# Stepwise swaps in a nanobody against lactoylglutathione lyase

A lone tyrosine marks this site on bacterial lactoylglutathione lyase, sitting on a strand among valine and isoleucine side chains. The site also takes in a lysine-bearing helix and several polar loops.

Target sequence: MKLKFNHIGIACENISEVIVFLESTFNIVSKSKIIYHENHGVDACLLTNDDGTNIELVSGKNIESFVKKKQFLYHSCWEVNNIETAIKNFCDNDAVLISEPKESLLFNNRKVAFLYTSVGILELLESE

Starting nanobody (VHH): EVQLVESGGGLVQAGGSLRLSCVASGITLDDDWKAWYRQPPGNERDWVATINYDVTDYADSVKGRFTVSRDNAKNTLYLQMNSLEPEDTATYYCWDLDYAIWGQGTLVTVSS

Computed backbone of the complex, before any changes:
């Protein structure tokens, strides 16, 4: 199974303040609108640094505990060809599925799923 | 010692209801990610429901029939199961994200 890195996810109390910080310290070349993720009850914004690294900023009740615990770098996202097959493979290796596949507006209705793993929370994003 | 203890399982007729409880000891359940899973006989453990603060989510197979809730005063997580079907027969487990621990499980048998 082939995995392609897509982005890191940052838990924010205030997305706008973190955008200002990143624009002042990184070399941000693209920034999306702030989009409400209905399926996960959060707001999100995607930024791209000049080296091609994608950074997703996330705020809302569903990630508030990460902010309170100062666990700001809370997930990484990896693309997979088939999300159902990937979930089974991860769970056969002791990962715990914490949300079923759901369409993501930020990623043009591609399916995403979240897993608790020994290397942190992983987001799986189904390839186009 | 940190433990999660599920209870409330048993034998029930199809169409019936049960409420499962998960009582924590050695820790205080917070508002962070809590979940119910189930393991049908001879099968792998499946996700059932998640509660994180006031956000709830459910597997498609139980949506509209099951409700997860929490009572912080009793240090207890609940799963209300309505309109039970034989395919809901399983050992039910609760799970806590922060401690990554499982309970011992409570068996639910739904007869036709």
């Amino acid at each position: 199974m082939k995995l392609k890195f897509n982005h890191i996810g940052i838990a924010c109390e205030n997305i706008s303040e973190v955008i200002v910080f990143l624009e002042s310290t990184f070399n941000i070349v693209s920034k999306s609108k702030i989009i409400y993720h209905e399926n996960h009850g959060v707001d999100a914004c995607l930024l791209t640094n000049d080296d091609g690294t994608n950074i997703e900023l996330v705020s809302g009740k569903n990630i508030e505990s990460f902010v309170k615990k100062k666990q700001f770098l809370y997930h990484s996202c990896w693309e997979v060809n088939n999300i159902e097959t990937a979930i089974k493979n991860f769970c056969d290796n002791d990962a715990v599925l914490i949300s079923e596949p759901k369409e993501s507006l930020l990623f043009n209705n591609r399916k995403v799923a979240f897993l608790y793993t020994s290397v942190g929370i992983l987001e799986l994003l189904e390839s186009e | 010692e940190v433990q999660l203890v599920e209870s409330g399982g048993g034998l029930v007729q199809a169409g019936g209801s049960l409420r499962l409880s998960c009582v924590a000891s050695g820790i205080t359940l917070d508002d962070d990610w809590k979940a119910w899973y189930r393991q049908p006989p001879g099968n792998e453990r499946d996700w059932v429901a998640t509660i994180n603060y006031d956000v709830t989510d459910y597997a498609d197979s139980v949506k509209g029939r099951f409700t997860v809730s929490r009572d912080n005063a009793k240090n207890t997580l609940y799963l209300q199961m309505n309109s039970l079907e034989p395919e809901d027969t399983a050992t039910y487990y609760c799970w806590d994200l922060d401690y990554a621990i499982w309970g011992q499980g409570t068996l639910v048998t739904v007869s036709s």

Every structure and binding outcome here is computed, and none is measured. Numbering runs sequentially along each chain and follows no antibody scheme.

At the start, binder Trp95, Leu97 and Ala100 in CDR3 gather around target Tyr116, while framework Tyr37 and Trp102 cover target Val96. Binder Asp32, Asp54, Asp57 and Asp98 pair with target lysines. Each mutant is made from the working design, the best so far, and compared with it.

Mutant 1. Swapping asparagine 52 to histidine, aspartate 54 to glutamate and aspartate 57 to tryptophan gives a predicted weaker binder. In CDR2, Asn52 hydrogen-bonds to target Asn62, and the aspartates pair with target Lys61 and Lys102. The mutant has no reliable pose, and the loss cannot be assigned to one swap.

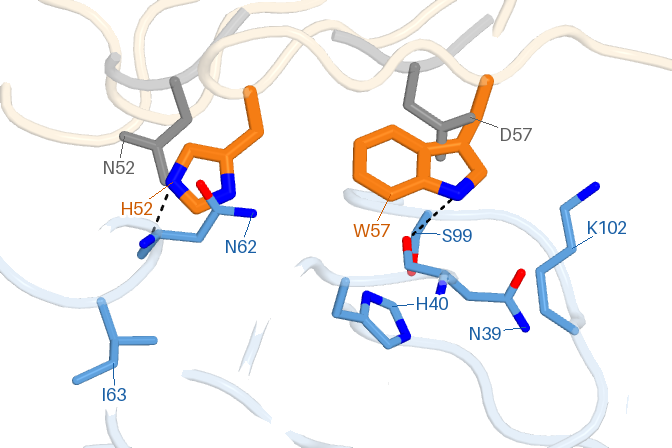
Asparagine 52 to histidine and aspartate 57 to tryptophan near target Asn62 and Lys102, with old side chains gray, new ones orange and target residues blue. These views use one predicted model apiece and draw its polar contacts as dashes; the text goes by what most predictions agree on, which may be fewer bonds.

Mutant 2. Following asparagine 52 to phenylalanine alone, the modelled complex is less stable. No dependable pose emerges. Phenylalanine cannot reproduce an amide's hydrogen bonds to target Asn62, and its ring may be too bulky beside that loop.

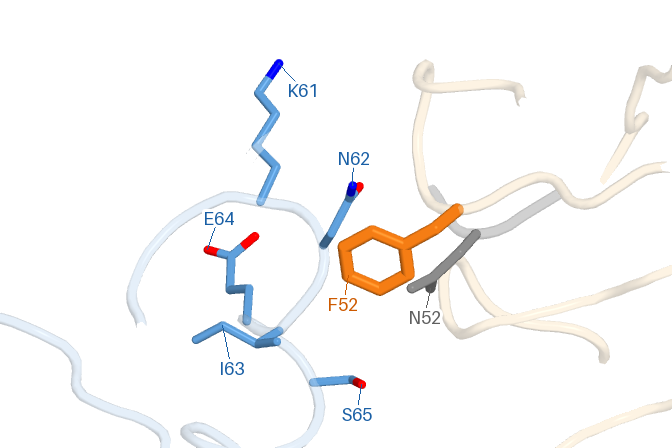
Asparagine 52 to phenylalanine beside target Lys61 through Ser65.

Mutant 3. Flagging tryptophan 33 to tyrosine: predicted binding is probably indistinguishable from the working design. The smaller CDR1 ring gives up its contacts with target Asn62 but still rests on target Ile98, which may be enough. Trp33 stays.

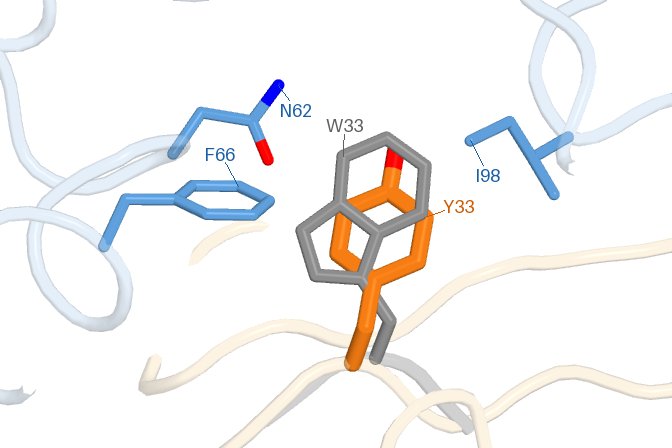
Tryptophan 33 to tyrosine with target Asn62, Phe66 and Ile98.

Mutant 4. With aspartate 54 to threonine, computed engagement likely remains steady. The salt bridge to target Lys61 disappears, and binder Tyr53 moves from target Ser65 onto that lysine. The bridge appears dispensable, but the swap is not kept.

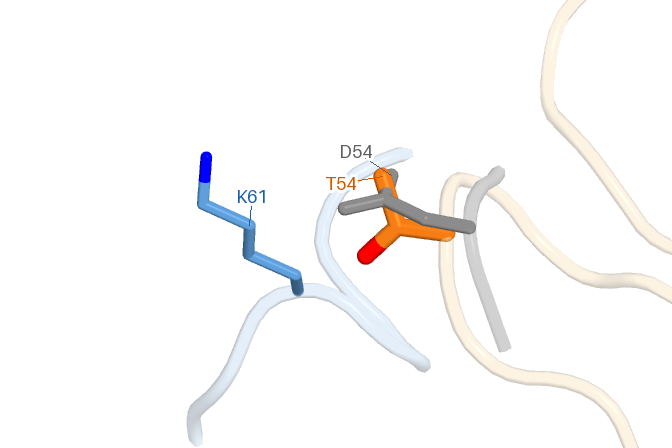
Aspartate 54 to threonine beside target Lys61.

Mutant 5. Tyrosine 53 to aspartate: predicted binding holds steady. This CDR2 position loses its contact with target Ser65 and brings a negative charge near target Glu64. New contacts from framework Trp47 to target Ile98 and Ser99 may compensate. The working design is unchanged.

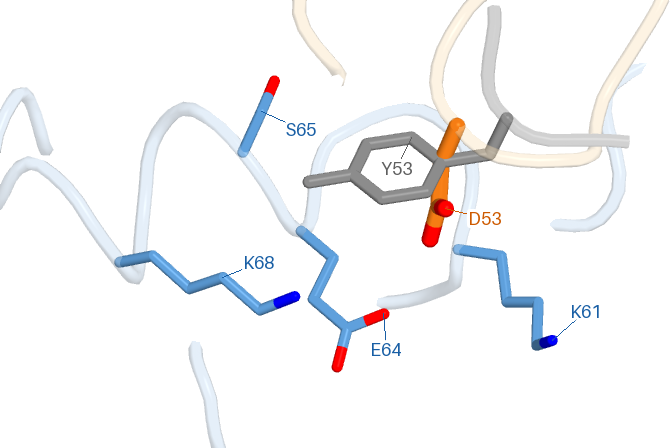
Tyrosine 53 to aspartate near target Glu64 and Ser65.

Mutant 6. Swapping aspartate 32 to valine, asparagine 52 to proline and aspartate 57 to threonine gives a predicted better binder. Val32 in CDR1 only grazes target Lys69, and Pro52 rests against target Asn62 in place of the old hydrogen bonds. Thr57 lies against target Lys102 and hydrogen-bonds to the backbone of target Asn39. Salt bridges from binder positions 32, 54 and 57 vanish, while binder Asp31 gains target Ser65 and Lys68, and Trp33 reaches target Phe66. A better loop fit may outweigh the lost charge pairs, though no single swap can be credited. All three carry forward.

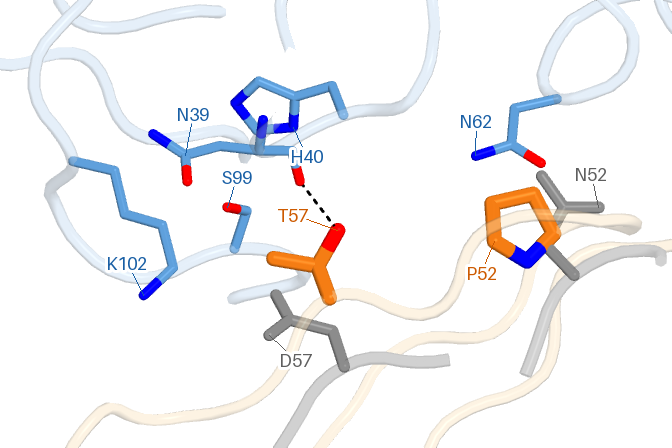
Aspartate 57 to threonine and asparagine 52 to proline with target Asn39, Asn62 and Lys102.

Mutant 7. Following leucine 97 to threonine, the modelled complex is far less stable. The CDR3 leucine lies against target Tyr116, whereas the mutant cannot be placed with confidence. Threonine is shorter and more polar, and probably covers that ring poorly.

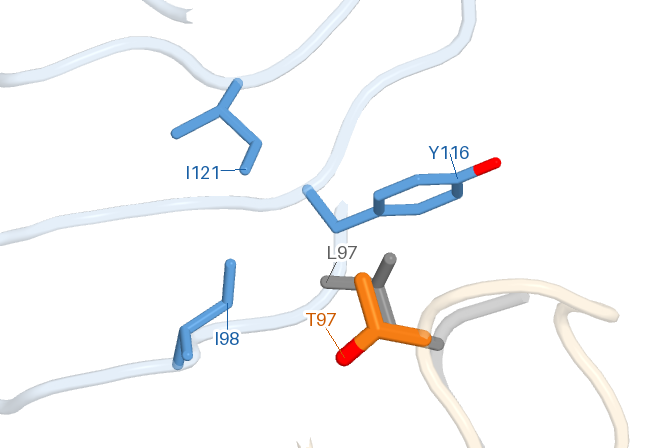
Leucine 97 to threonine with target Ile98, Tyr116 and Ile121.

Mutant 8. Flagging aspartate 98 to glutamate: expected affinity is about that of the working design. Either acid pairs with target Lys69, whose flexible side chain presumably accommodates the extra length. Asp98 stays in CDR3.

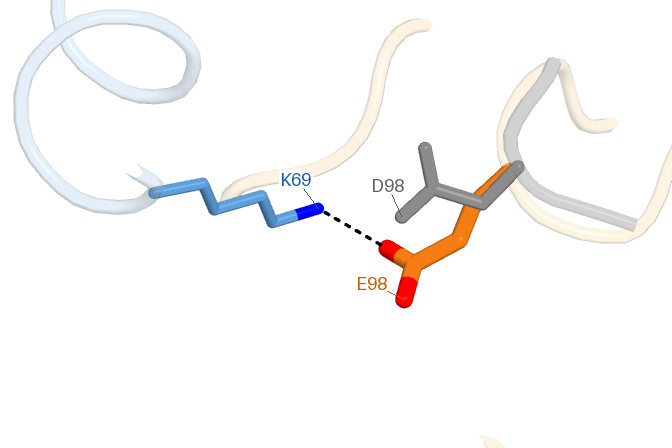
Aspartate 98 to glutamate beside target Lys69.

Mutant 9. With leucine 97 to serine, computed engagement likely fades. Again the pose is uncertain. A second small hydroxyl side chain faring poorly supports the inference that target Tyr116 needs a larger, nonpolar partner here.

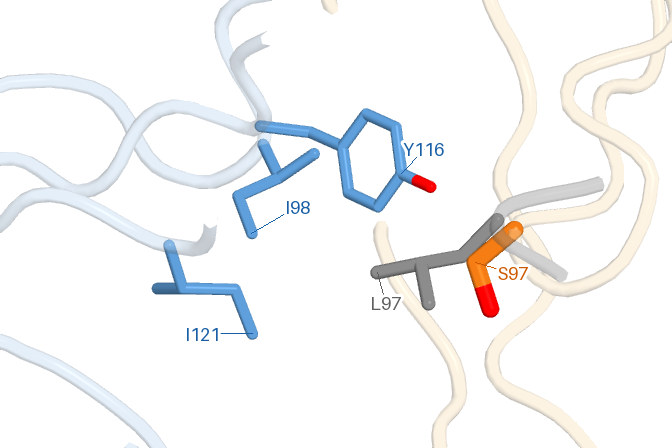
Leucine 97 to serine with target Ile98, Tyr116 and Ile121.

Mutant 10. Tyrosine 53 to serine: predicted binding improves over the working design. Tyrosine simply leans on target Lys61, while serine keeps that contact and adds a hydrogen bond to the lysine's backbone. The short side chain plausibly puts its hydroxyl at the distance this loop requires. Ser53 carries forward.

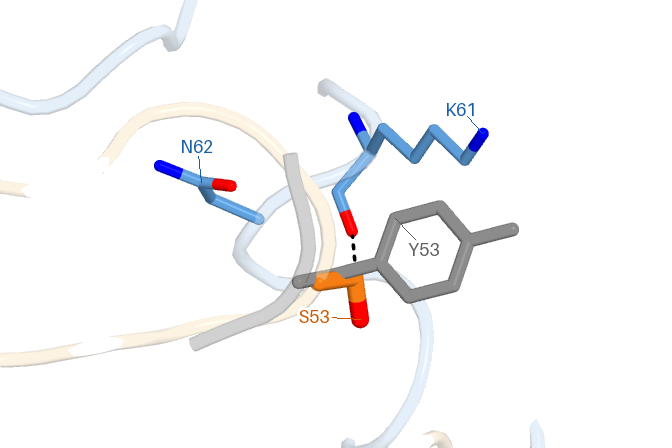
Tyrosine 53 to serine beside target Lys61 and Asn62.

Mutant 11. Swapping serine 53 to glycine gives a predicted poorer binder. Glycine only brushes target Lys61 and Asn62. Losing both the hydrogen bond and the packing against the lysine may explain the drop.

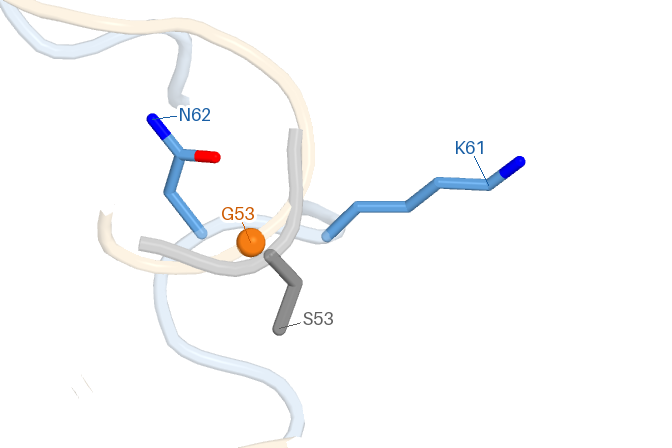
Serine 53 to glycine beside target Lys61 and Asn62.

Mutant 12. Following lysine 34 to threonine, the modelled complex is more stable. Neither residue at this CDR1 position makes a lasting target contact, so the effect seems indirect. Binder Leu97 now also reaches target Phe66 and Ile121, and the backbone of binder Asp31 hydrogen-bonds to target Lys69. Removing a long, charged side chain may let the nearby loops settle closer. Thr34 carries forward.

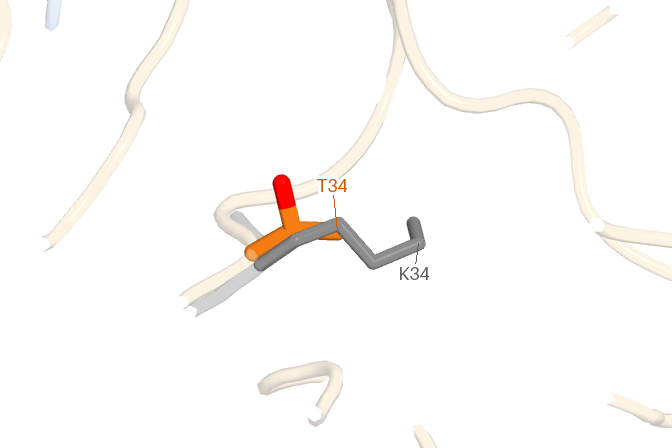
Lysine 34 to threonine, with no target residue near enough to draw.

Mutant 13. Flagging aspartate 31 to glycine, alanine 59 to proline and leucine 97 to histidine: predicted binding is much looser. No trustworthy pose results. The swaps remove the acid paired with target Lys68 and put a polar ring where leucine meets target Phe66, Tyr116 and Ile121. Ala59 in CDR2 hardly reaches target Glu100, but proline could strain the binder's backbone. Any of the three may contribute.

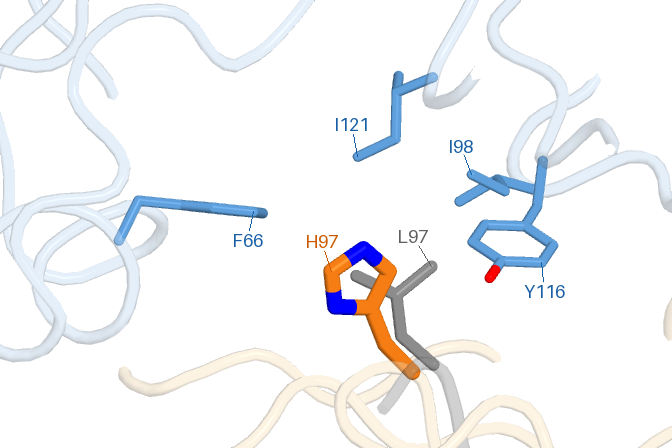
Leucine 97 to histidine with target Phe66, Tyr116 and Ile121.

Mutant 14. With proline 52 to glutamine, leucine 97 to phenylalanine and aspartate 98 to tryptophan, computed engagement likely fades sharply. Gln52 adds a hydrogen bond to the backbone of target Asn62, and Phe97 keeps leucine's partners. Trp98 trades a salt bridge for packing along target Ser65, Phe66 and Lys69. Binder Asp31 and Trp33 lose hydrogen bonds to target Lys69 and Asn62, but other polar contacts form. The contacts do not readily explain so large a drop, although crowding in CDR3 is possible.

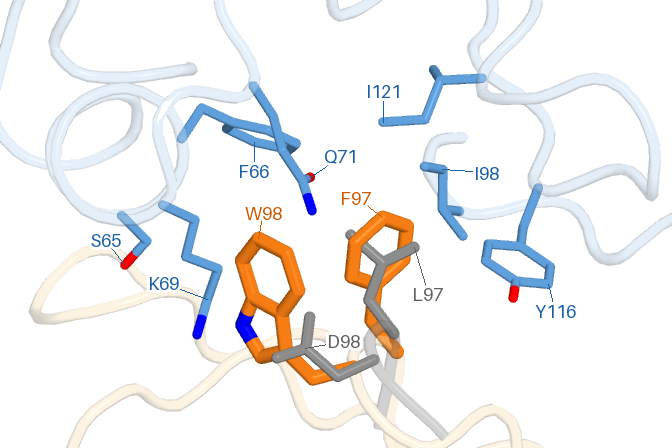
Leucine 97 to phenylalanine and aspartate 98 to tryptophan with target Phe66, Lys69 and Tyr116.

Mutant 15. Aspartate 31 to leucine, threonine 50 to valine and alanine 59 to histidine: predicted binding deteriorates greatly. Leu31 loses the links to target Lys68 and Lys69, and His59 finds no stable partner. Val50 in CDR2 touches target Ile98 and Glu100 but lacks the hydroxyl with which threonine can bond to the Ile98 backbone. The nanobody shifts, taking its Trp47 off target Ile98 and Ser99. The lost polar contacts may help set its orientation, though neither swap is tested alone.

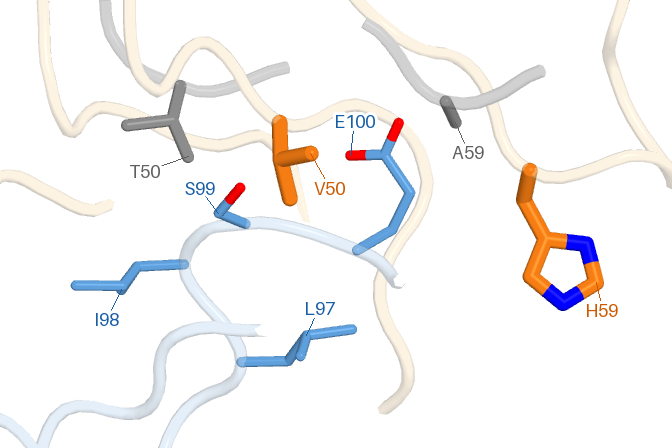
Threonine 50 to valine and alanine 59 to histidine along target Leu97 through Glu100.

Mutant 16. Swapping serine 53 to glycine, now alongside Thr34, gives a binder predicted to match the working design. The hydrogen bond to the target Lys61 backbone is lost again, leaving a faint contact with target Asn62. Set against mutant 11, this suggests that serine's value depends on the surrounding interface. Ser53 stays.

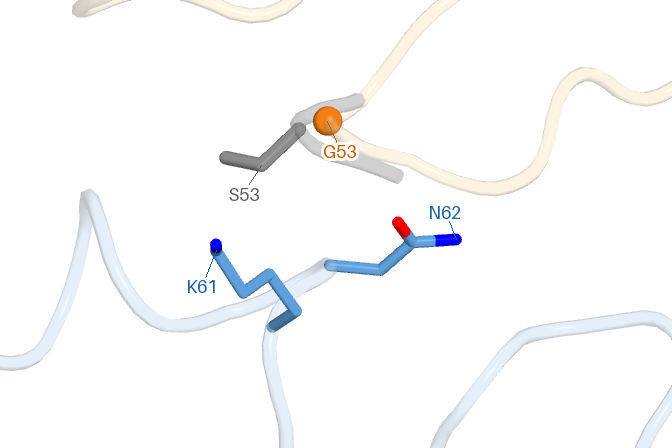
Serine 53 to glycine near target Lys61 and Asn62.

The best design overall is mutant 12, carrying Val32, Thr34, Pro52, Ser53 and Thr57. It is predicted to bind far better than the start, with moderate confidence in the modelled interface.

Final sequence: EVQLVESGGGLVQAGGSLRLSCVASGITLDDVWTAWYRQPPGNERDWVATIPSDVTTYADSVKGRFTVSRDNAKNTLYLQMNSLEPEDTATYYCWDLDYAIWGQGTLVTVSS

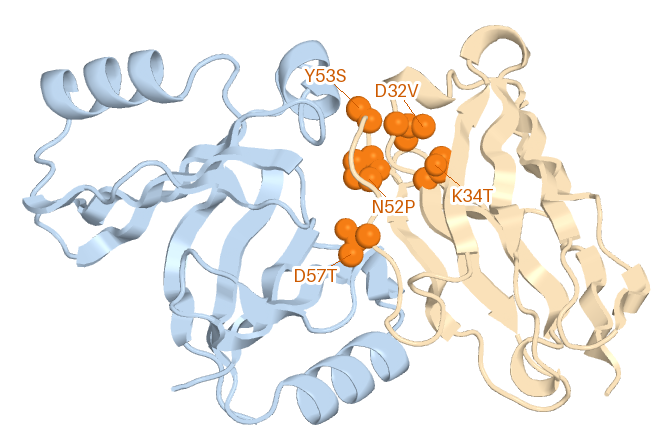
The final complex, with the target pale blue, the binder pale orange and side chains changed from the start as orange spheres.

The predictions favor a nonpolar center, with leucine at binder position 97 against target Phe66, Tyr116 and Ile121. Binder Trp33, Tyr37, Trp47, Trp95 and Trp102 cover the target stretch from Val96 to Glu100. Of these aromatics only position 33 is varied, and it tolerates tyrosine.

Around that center, the favored design keeps Asp31 and an acid at 98 facing target Lys68 and Lys69, with Thr50 and Ser53 bonding to the target backbone. Serine's advantage over glycine depends on context. Threonine is preferred to lysine at 34, and Val32, Pro52 and Thr57 are favored as a set, so not every salt bridge needs preserving.

The predictions argue against small polar residues at binder position 97 and phenylalanine at 52. With less certainty about the cause, they also disfavor combinations that enlarge both 97 and 98 or strip the polar groups from 31 and 50.